User: My target is a phosphoserine phosphatase from Acidimicrobiia: MEGVVTPEIWIAVASRTGISELRRTTREEPNYQKLMNRRIAILNEYKIPLSLIRDVISELDVLEGSRAFLDGLRRNYQVVLLSDTFEQFADHFMTQLGYPHLLCHRLIVEAGQITRFVPRVEDAKRRAVLGYQELGYHITAVGDSHNDVNMLQQAEAGCLFRAAPGLPDKYPDLVSLEAYDELTKWIDFSAGN

My starting minibinder is: SYAESIVFNLLIKGLRAGMSEEEIERELVAFARENSGDPGFRALLTEEFYERLRKYRRAYNER

Predicted starting complex, target first:
């Protein structure tokens, strides 16, 4: 989802609050639970409520051309967004994307304050692909970063979209594309259409 | 398959480099034959697969 149809939010949250440590991503801390636990600890230390984070997200837009891309795909395919985001963060972007099917996580919120991250399962994106494959679906998957690779390699076809330089070279078994029109045509190729 | 992805990436590189249709297809066929010791690449030596690649290339050139 992030880097393909939506922006990252934590850079914007860090900028709004002036708390530079909130800019850290899975590039600096690959353990997502540890990264989120640290973020929650910072939010609580500075008394940053969920409502402020939602206000920051409300000022962001989905990526240019992403809605038209999704609308085009949904005419011919069942589309699911897989994200390590949270239900409490997602509704603004879901409104802009026309309410696609989303699988994500939940935050525990008490008196307007985020208290806990409870992941549904480990390796959730890959496990979601595996679950659809067990239902007999042929899966074409798209991601942008190293944390998507397990998902992309599980699918029948995987693509790195607008990935950082050097990442596509590390994974020659993944297609590397830069534009939504390229993605649509590659998805059609992968599906045999 | 990993082999389809590798060959598709070569097609994309050729298209972005402005290579002719004949140059691209010659290089893709040569690559698949050179690697035909691998069952994954050997399975791509079919008219059906190359027709799928030509279909993509035609769509790529449309605006």
């Amino acid at each position: 989802m992030e880097g393909v149809v939506t922006p990252e939010i934590w850079i914007a949250v860090a900028s709004r609050t002036g708390i530079s440590e909130l800019r850290r991503t899975t590039r600096e801390e690959p353990n997502y639970q540890k990264l989120m636990n640290r973020r929650i600890a910072i939010l609580n230390e500075y008394k940053i409520p969920l409502s402020l984070i939602r206000d920051v997200i409300s000022e962001l837009d989905v990526l240019e051309g992403s809605r038209a891309f999704l609308d085009g795909l949904r005419r011919n395919y069942q589309v699911v967004l897989l994200s390590d985001t949270f239900e409490q963060f997602a509704d603004h972007f879901m409104t802009q994307l026309g309410y696609p099917h989303l699988l994500c996580h939940r935050l525990i919120v008490e008196a307007g304050q985020i208290t806990r991250f409870v992941p549904r399962v480990e390796d959730a994106k890959r496990r979601a692909v595996l679950g659809y494959q067990e239902l007999g679906y042929h899966i074409t998957a798209v991601g942008d970063s190293h944390n998507d690779v397990n998902m992309l390699q599980q699918a029948e076809a995987g693509c790195l979209f607008r990935a950082a330089p050097g990442l596509p070279d590390k994974y020659p078994d993944l297609v590397s594309l830069e534009a939504y029109d390229e993605l649509t045509k590659w998805i059609d190729f992968s599906a045999g259409n | 398959s990993y082999a389809e992805s590798i060959v598709f990436n070569l097609l994309i590189k050729g298209l972005r480099a402005g290579m002719s249709e004949e140059e691209i297809e010659r290089e893709l066929v040569a690559f698949a034959r050179e690697n035909s010791g691998d069952p994954g690449f050997r399975a791509l030596l079919t008219e059906e697969f190359y027709e799928r690649l030509r279909k993509y290339r035609r769509a790529y050139n449309e605006r």

Where do they meet?

Expert: Binder helix 1 lies along target residues Asp173 to Leu177, a loop running into a strand. Binder helix 4 covers the target helix bearing Lys185 and Phe189. All structures and binding outcomes here are computed rather than measured. Residues named with numbers up to 63 are the binder's, and higher ones are the target's. Each variant is built on and compared with the template, the best design so far.

User: For serine 5 to alanine, which way does binding move?

Expert: Predicted binding deteriorates sharply. Ser5 rests against target Asp173 and hydrogen-bonds to its backbone, while the variant has no reliable placement. Losing the hydroxyl may be costly in this particular sequence.

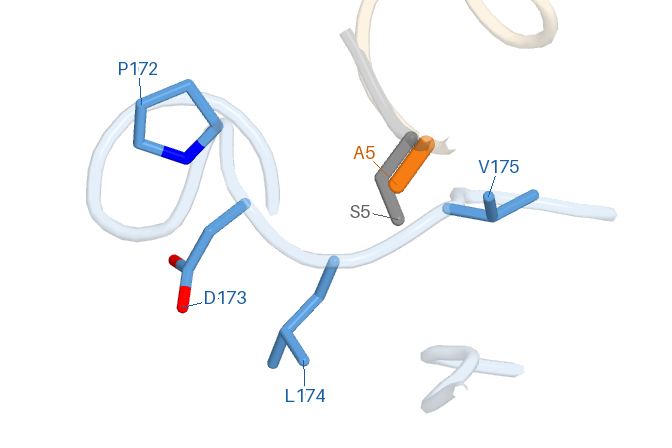
Serine 5 to alanine, overlaid on the template's pose, with the old side chain gray, the new orange and target Pro172 to Val175 blue. Dashes in these pictures mark polar contacts in a single prediction; the text goes by what most predictions agree on, which may be fewer bonds.

User: So if I introduce isoleucine 6 to arginine, isoleucine 12 to methionine, alanine 32 to methionine and tyrosine 60 to tryptophan, does binding go down?

Expert: No, it is predicted to go up, and this becomes the template. Ile6 only grazes target Pro172, whereas Arg6 packs there and forms a salt bridge with Asp173. Met12 keeps the Leu177 contact and adds Glu182, which Trp60 also meets more fully than tyrosine does. Position 32 stays off the interface, and Ala59 loses a backbone hydrogen bond to Lys185. Charge pairing and fuller packing plausibly help, but no single mutation can take the credit.

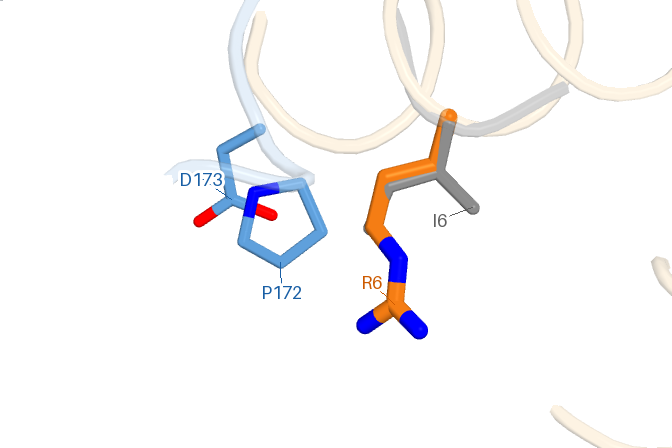
Isoleucine 6 to arginine, with target Pro172 and Asp173.

User: Would you expect tyrosine 2 to phenylalanine, serine 5 to arginine, phenylalanine 8 to methionine and phenylalanine 49 to leucine to loosen the hold?

Expert: Yes, the modelled hold loosens greatly, leaving no dependable pose. In the template, Tyr2 and Ser5 touch target Asp173, and both phenylalanines meet Phe189. Crowding at position 5 and the loss of two aromatic rings could each contribute.

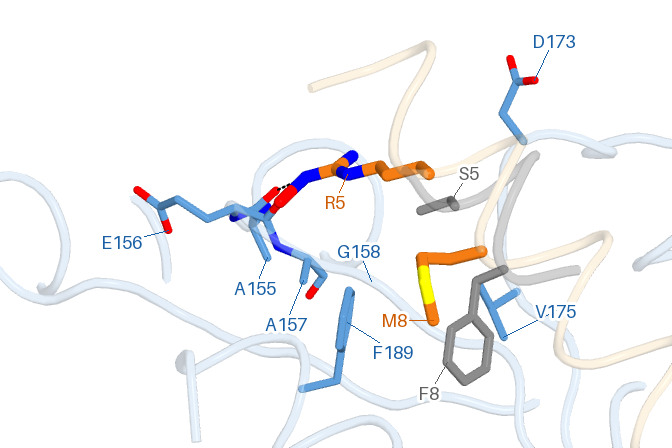
Serine 5 to arginine and phenylalanine 8 to methionine, with target Asp173, Val175 and Phe189.

User: What is the expected affinity change for arginine 16 to leucine, arginine 52 to histidine, tyrosine 56 to glutamate and arginine 63 to methionine?

Expert: A large predicted decrease, with the binder's position uncertain. Leucine cannot reproduce Arg16's salt bridge to target Glu182, and replacing Arg52 and Tyr56 probably disturbs the cover over Phe189. Arg63 only brushes Asp181 to begin with.

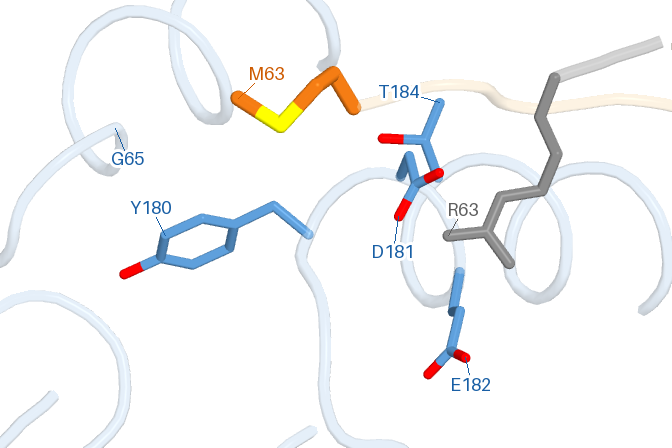
Arginine 63 to methionine, overlaid on the template's pose, with target Tyr180, Asp181 and Glu182.

User: For serine 5 to histidine, what is the direction of any change?

Expert: Steeply downward, in the prediction. His5 keeps the hydrogen bond to target Asp173, loses Leu174, and reaches Ala157, Gly158 and Val175, bonding to Gly158's backbone too. Extra contacts need not mean a better fit, and the ring may be too bulky here.

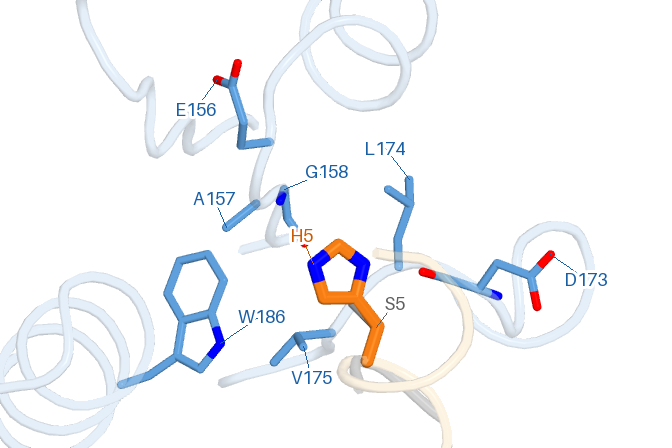
Serine 5 to histidine, with target Ala157, Gly158, Asp173 and Val175.

User: If I introduce methionine 12 to leucine, arginine 16 to proline, tryptophan 60 to valine and arginine 63 to leucine, does binding go down?

Expert: Yes, predicted binding drops heavily, and no convincing complex emerges. Met12, Arg16 and Trp60 all contact target Glu182 in the template. Proline removes the salt bridge and may also distort helix 1.

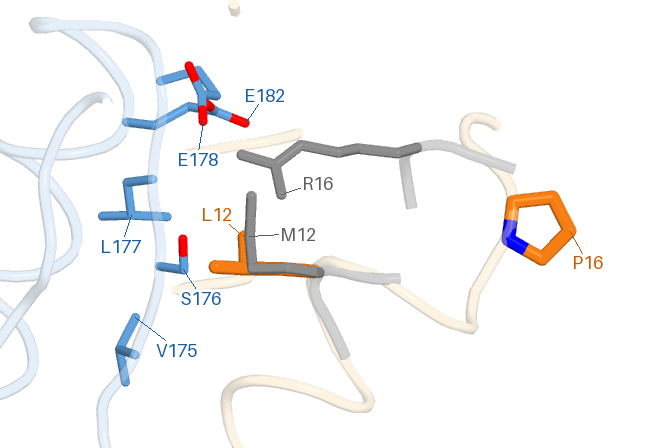
Methionine 12 to leucine and arginine 16 to proline, with target Leu177 and Glu182.

User: Would tryptophan 60 to valine alone loosen the hold?

Expert: Yes, the computed hold loosens greatly. Trp60 lies against target Glu182, while the smaller valine merely skims Lys185. Ala59 regains its hydrogen bond to Lys185, but Ser1 loses a backbone bond to Glu156. These modest shifts don't readily explain so large a fall.

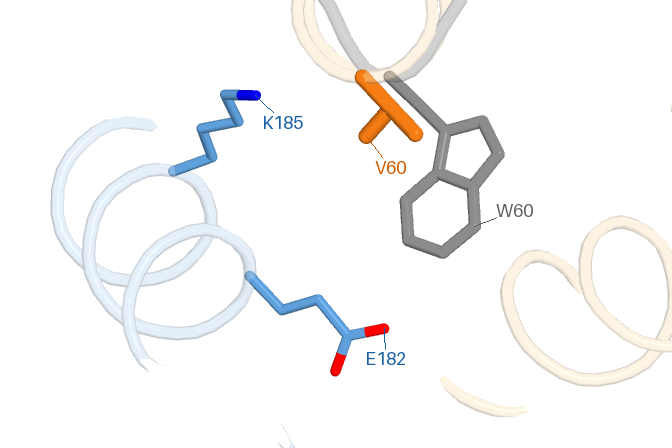
Tryptophan 60 to valine, with target Glu182 and Lys185.

User: What affinity change is expected for arginine 16 to tyrosine, phenylalanine 49 to glutamine, leucine 53 to isoleucine and lysine 55 to serine?

Expert: A large predicted decrease, in a different pose. Position 16 leaves target Glu182 for a patch around Leu82, Ser83 and His105. Positions 49 and 53 lose Phe189, and position 55 loses Asn193. The original site seemingly depends on some of these anchors.

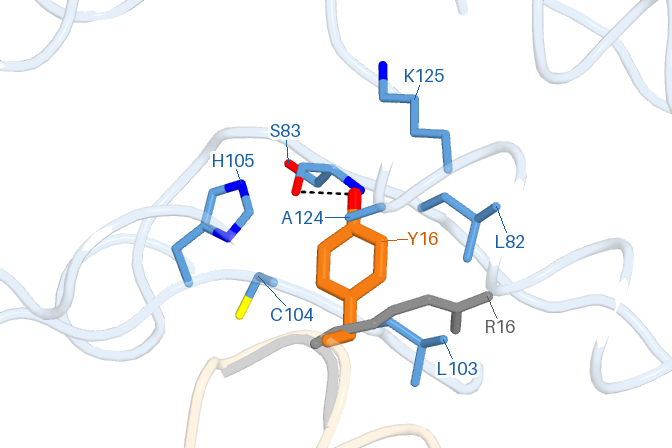
Arginine 16 to tyrosine, with the template overlaid on the new pose near target Leu82, Ser83 and His105.

User: For asparagine 9 to tryptophan, which way does binding go?

Expert: Modelled binding deteriorates severely, without a trustworthy pose. Asn9 hydrogen-bonds to the backbone of target Leu174 and Ser176. Its compact amide can both donate and accept, a pairing that a bulky indole is unlikely to replace.

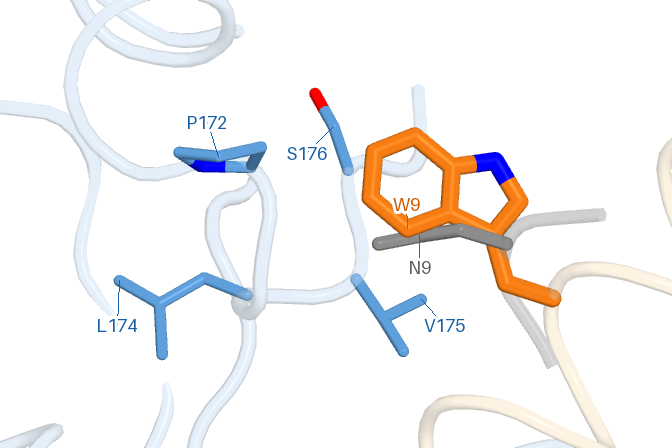
Asparagine 9 to tryptophan, with target Leu174, Val175 and Ser176.

User: So with arginine 6 to glutamine, tyrosine 56 to histidine, alanine 59 to phenylalanine and arginine 63 to glutamine, does binding go down?

Expert: Yes, it is predicted to drop sharply, and the docking is unresolved. Neutral Gln6 cannot form the salt bridge to target Asp173. His56 offers less nonpolar surface to Phe189, and Phe59 may crowd Lys185 where alanine fits.

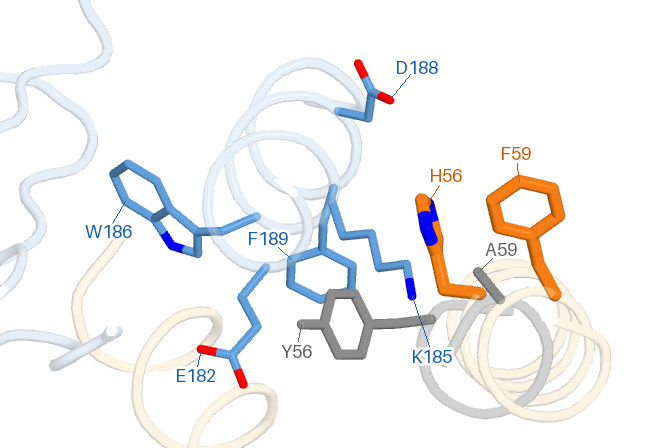
Tyrosine 56 to histidine and alanine 59 to phenylalanine, with target Lys185, Trp186 and Phe189.

User: Would serine 1 to asparagine, arginine 6 to asparagine, phenylalanine 49 to methionine and lysine 55 to leucine loosen the hold?

Expert: Yes, the predicted hold is far looser. The original residues contact target Glu156, Asp173, Phe189 and Asn193, respectively. Losing Arg6's charge may matter, but without a credible pose the cause remains open.

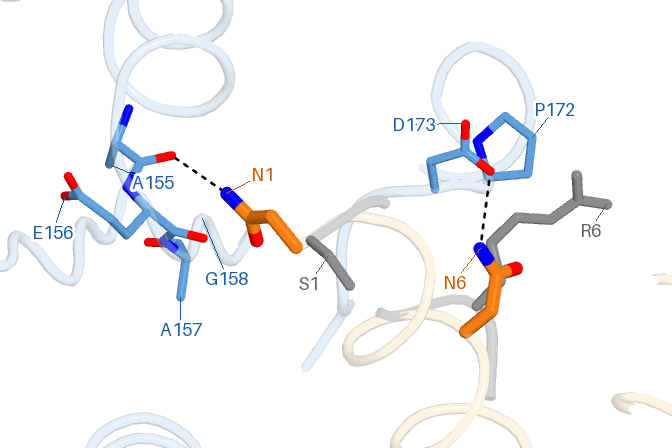
Arginine 6 and serine 1 each to asparagine, with target Glu156, Pro172 and Asp173.

User: What is the expected affinity change for arginine 6 to leucine, asparagine 9 to glutamine, leucine 53 to tyrosine and tyrosine 56 to arginine?

Expert: A large computed decrease, with no settled placement. Leu6 cannot pair with target Asp173, Gln9 may be too long for asparagine's backbone bonds, and the other mutations probably upset packing around Phe189.

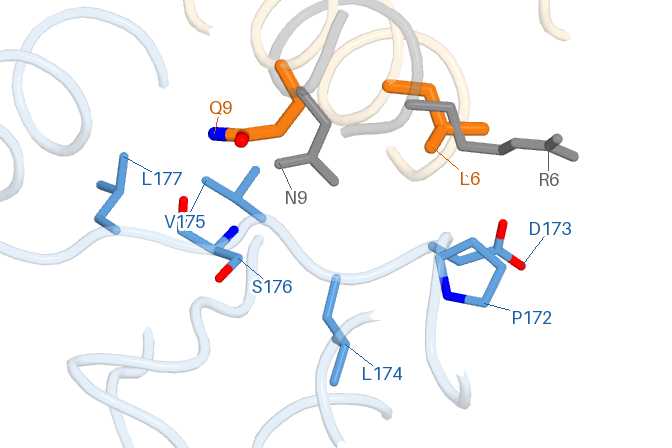
Asparagine 9 to glutamine and arginine 6 to leucine, overlaid on the template's pose, with target Pro172 to Leu177.

User: For arginine 6 to glycine, methionine 12 to isoleucine, glycine 14 to tyrosine and tryptophan 60 to tyrosine, which direction does binding take?

Expert: Predicted binding deteriorates. Gly6 gives up target Pro172 and Asp173, Ile12 keeps Leu177 but loses Glu182, and Tyr60 hardly reaches Glu182. Ser1's bond to Glu156 also goes, while position 14 stays out of contact. The thinner interface probably accounts for the decline.

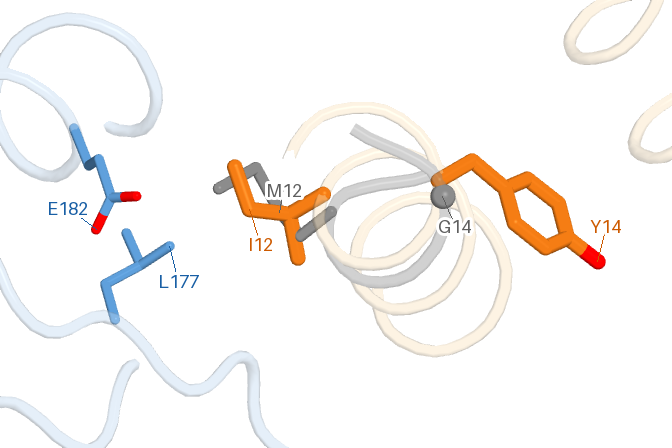
Methionine 12 to isoleucine and glycine 14 to tyrosine, with target Leu177 and Glu182.

User: If I introduce arginine 6 to glutamate, phenylalanine 8 to tyrosine, asparagine 9 to glutamate and alanine 59 to arginine, does binding go down?

Expert: Yes, modelled binding drops steeply, and the binder cannot be placed with confidence. Glu6 would turn attraction to target Asp173 into repulsion, and Arg59 may repel Lys185. Glu9 lacks asparagine's hydrogen-bond donor, while Tyr8 brings a hydroxyl to a nonpolar patch.

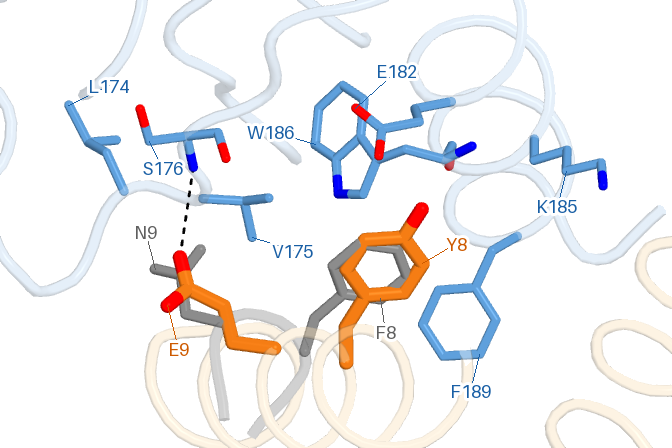
Phenylalanine 8 to tyrosine and asparagine 9 to glutamate, with target Val175, Ser176, Trp186 and Phe189.

User: Would you expect phenylalanine 8 to tryptophan to loosen the hold?

Expert: Yes, it loosens greatly in the prediction. Trp8 keeps target Val175, Trp186 and Phe189 and adds Lys185. However, Ala59 loses that lysine, and Arg63 now sits near its like charge. The larger ring may disturb the neighbouring fit.

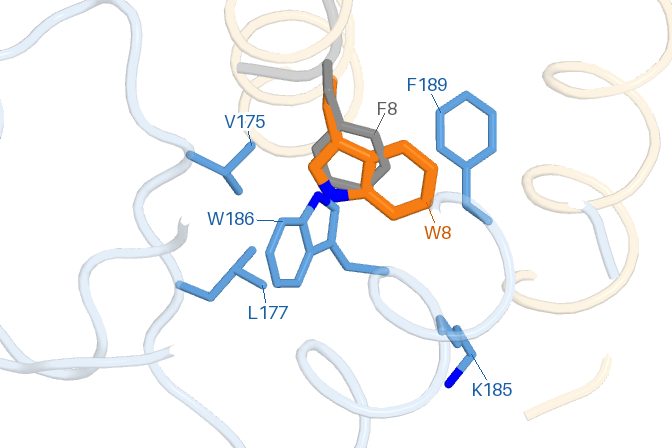
Phenylalanine 8 to tryptophan, with target Val175, Lys185, Trp186 and Phe189.

User: What affinity change is expected for glycine 14 to tyrosine alone?

Expert: A predicted increase, making this the template. Neither residue has a steady target contact, so the interface doesn't explain it. Replacing flexible glycine may stabilize helix 1, a benefit apparently masked earlier by the accompanying mutations.

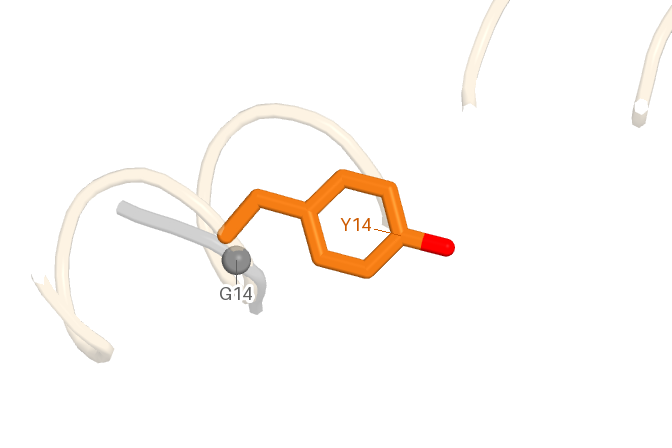
Glycine 14 to tyrosine, with no target residue near enough to draw.

User: For tyrosine 2 to histidine, serine 5 to alanine, leucine 11 to methionine and glutamate 21 to aspartate, which way does binding move?

Expert: Predicted binding improves, and the template takes all four. His2 keeps the contact with target Asp173, and Ala5 still sits against Asp173 and Leu174 without serine's hydrogen bond. Positions 11 and 21 remain off the interface. Tyr56 gains Trp186, while Trp60 leaves Glu182. No mutation is isolated, but alanine 5, so costly in the starting design, is accommodated in this background.

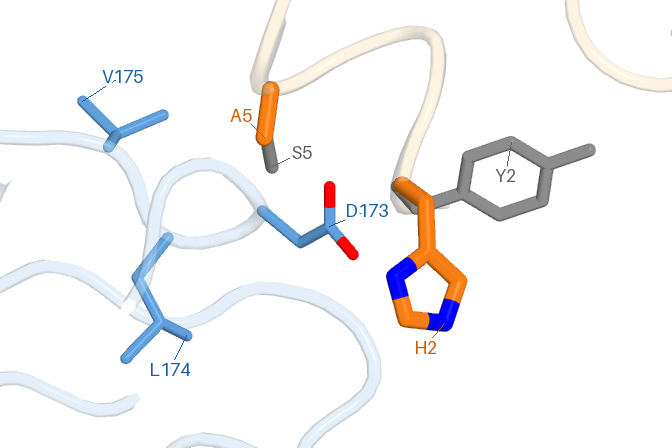
Serine 5 to alanine and tyrosine 2 to histidine, with target Asp173, Leu174 and Val175.

User: Which design is best overall?

Expert: The current template, with a confidently modelled interface and far better predicted binding than the start: SHAEARVFNLMMKYLRAGMSDEEIERELVAFMRENSGDPGFRALLTEEFYERLRKYRRAWNER

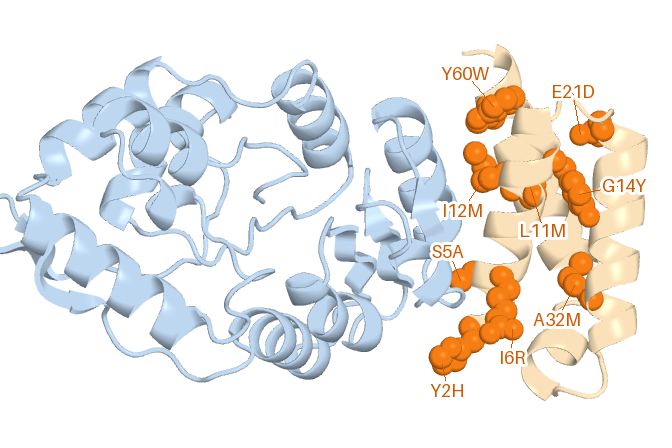
The whole complex, target pale blue and binder pale orange, with side chains that differ from the start as orange spheres.

User: What does this target want from a binder?

Expert: On binder helix 1, the predictions favor phenylalanine at 8 against target Val175, Trp186 and Phe189, and asparagine at 9 for the backbone of Leu174 and Ser176. They prefer a small residue at 5 and, away from the interface, tyrosine over glycine at 14.

Mutations made in groups give less direct support for arginines at 6 and 16 facing target Asp173 and Glu182, methionine at 12 over Leu177, and Phe49, Arg52, Leu53 and Tyr56 surrounding Phe189.

The predictions disfavor extra bulk at 5, 8 or 9, valine for tryptophan at 60, and combinations that strip the salt bridges or the cover over Phe189. They also suggest judging each mutation in context, since the same one can appear in both a gain and a loss.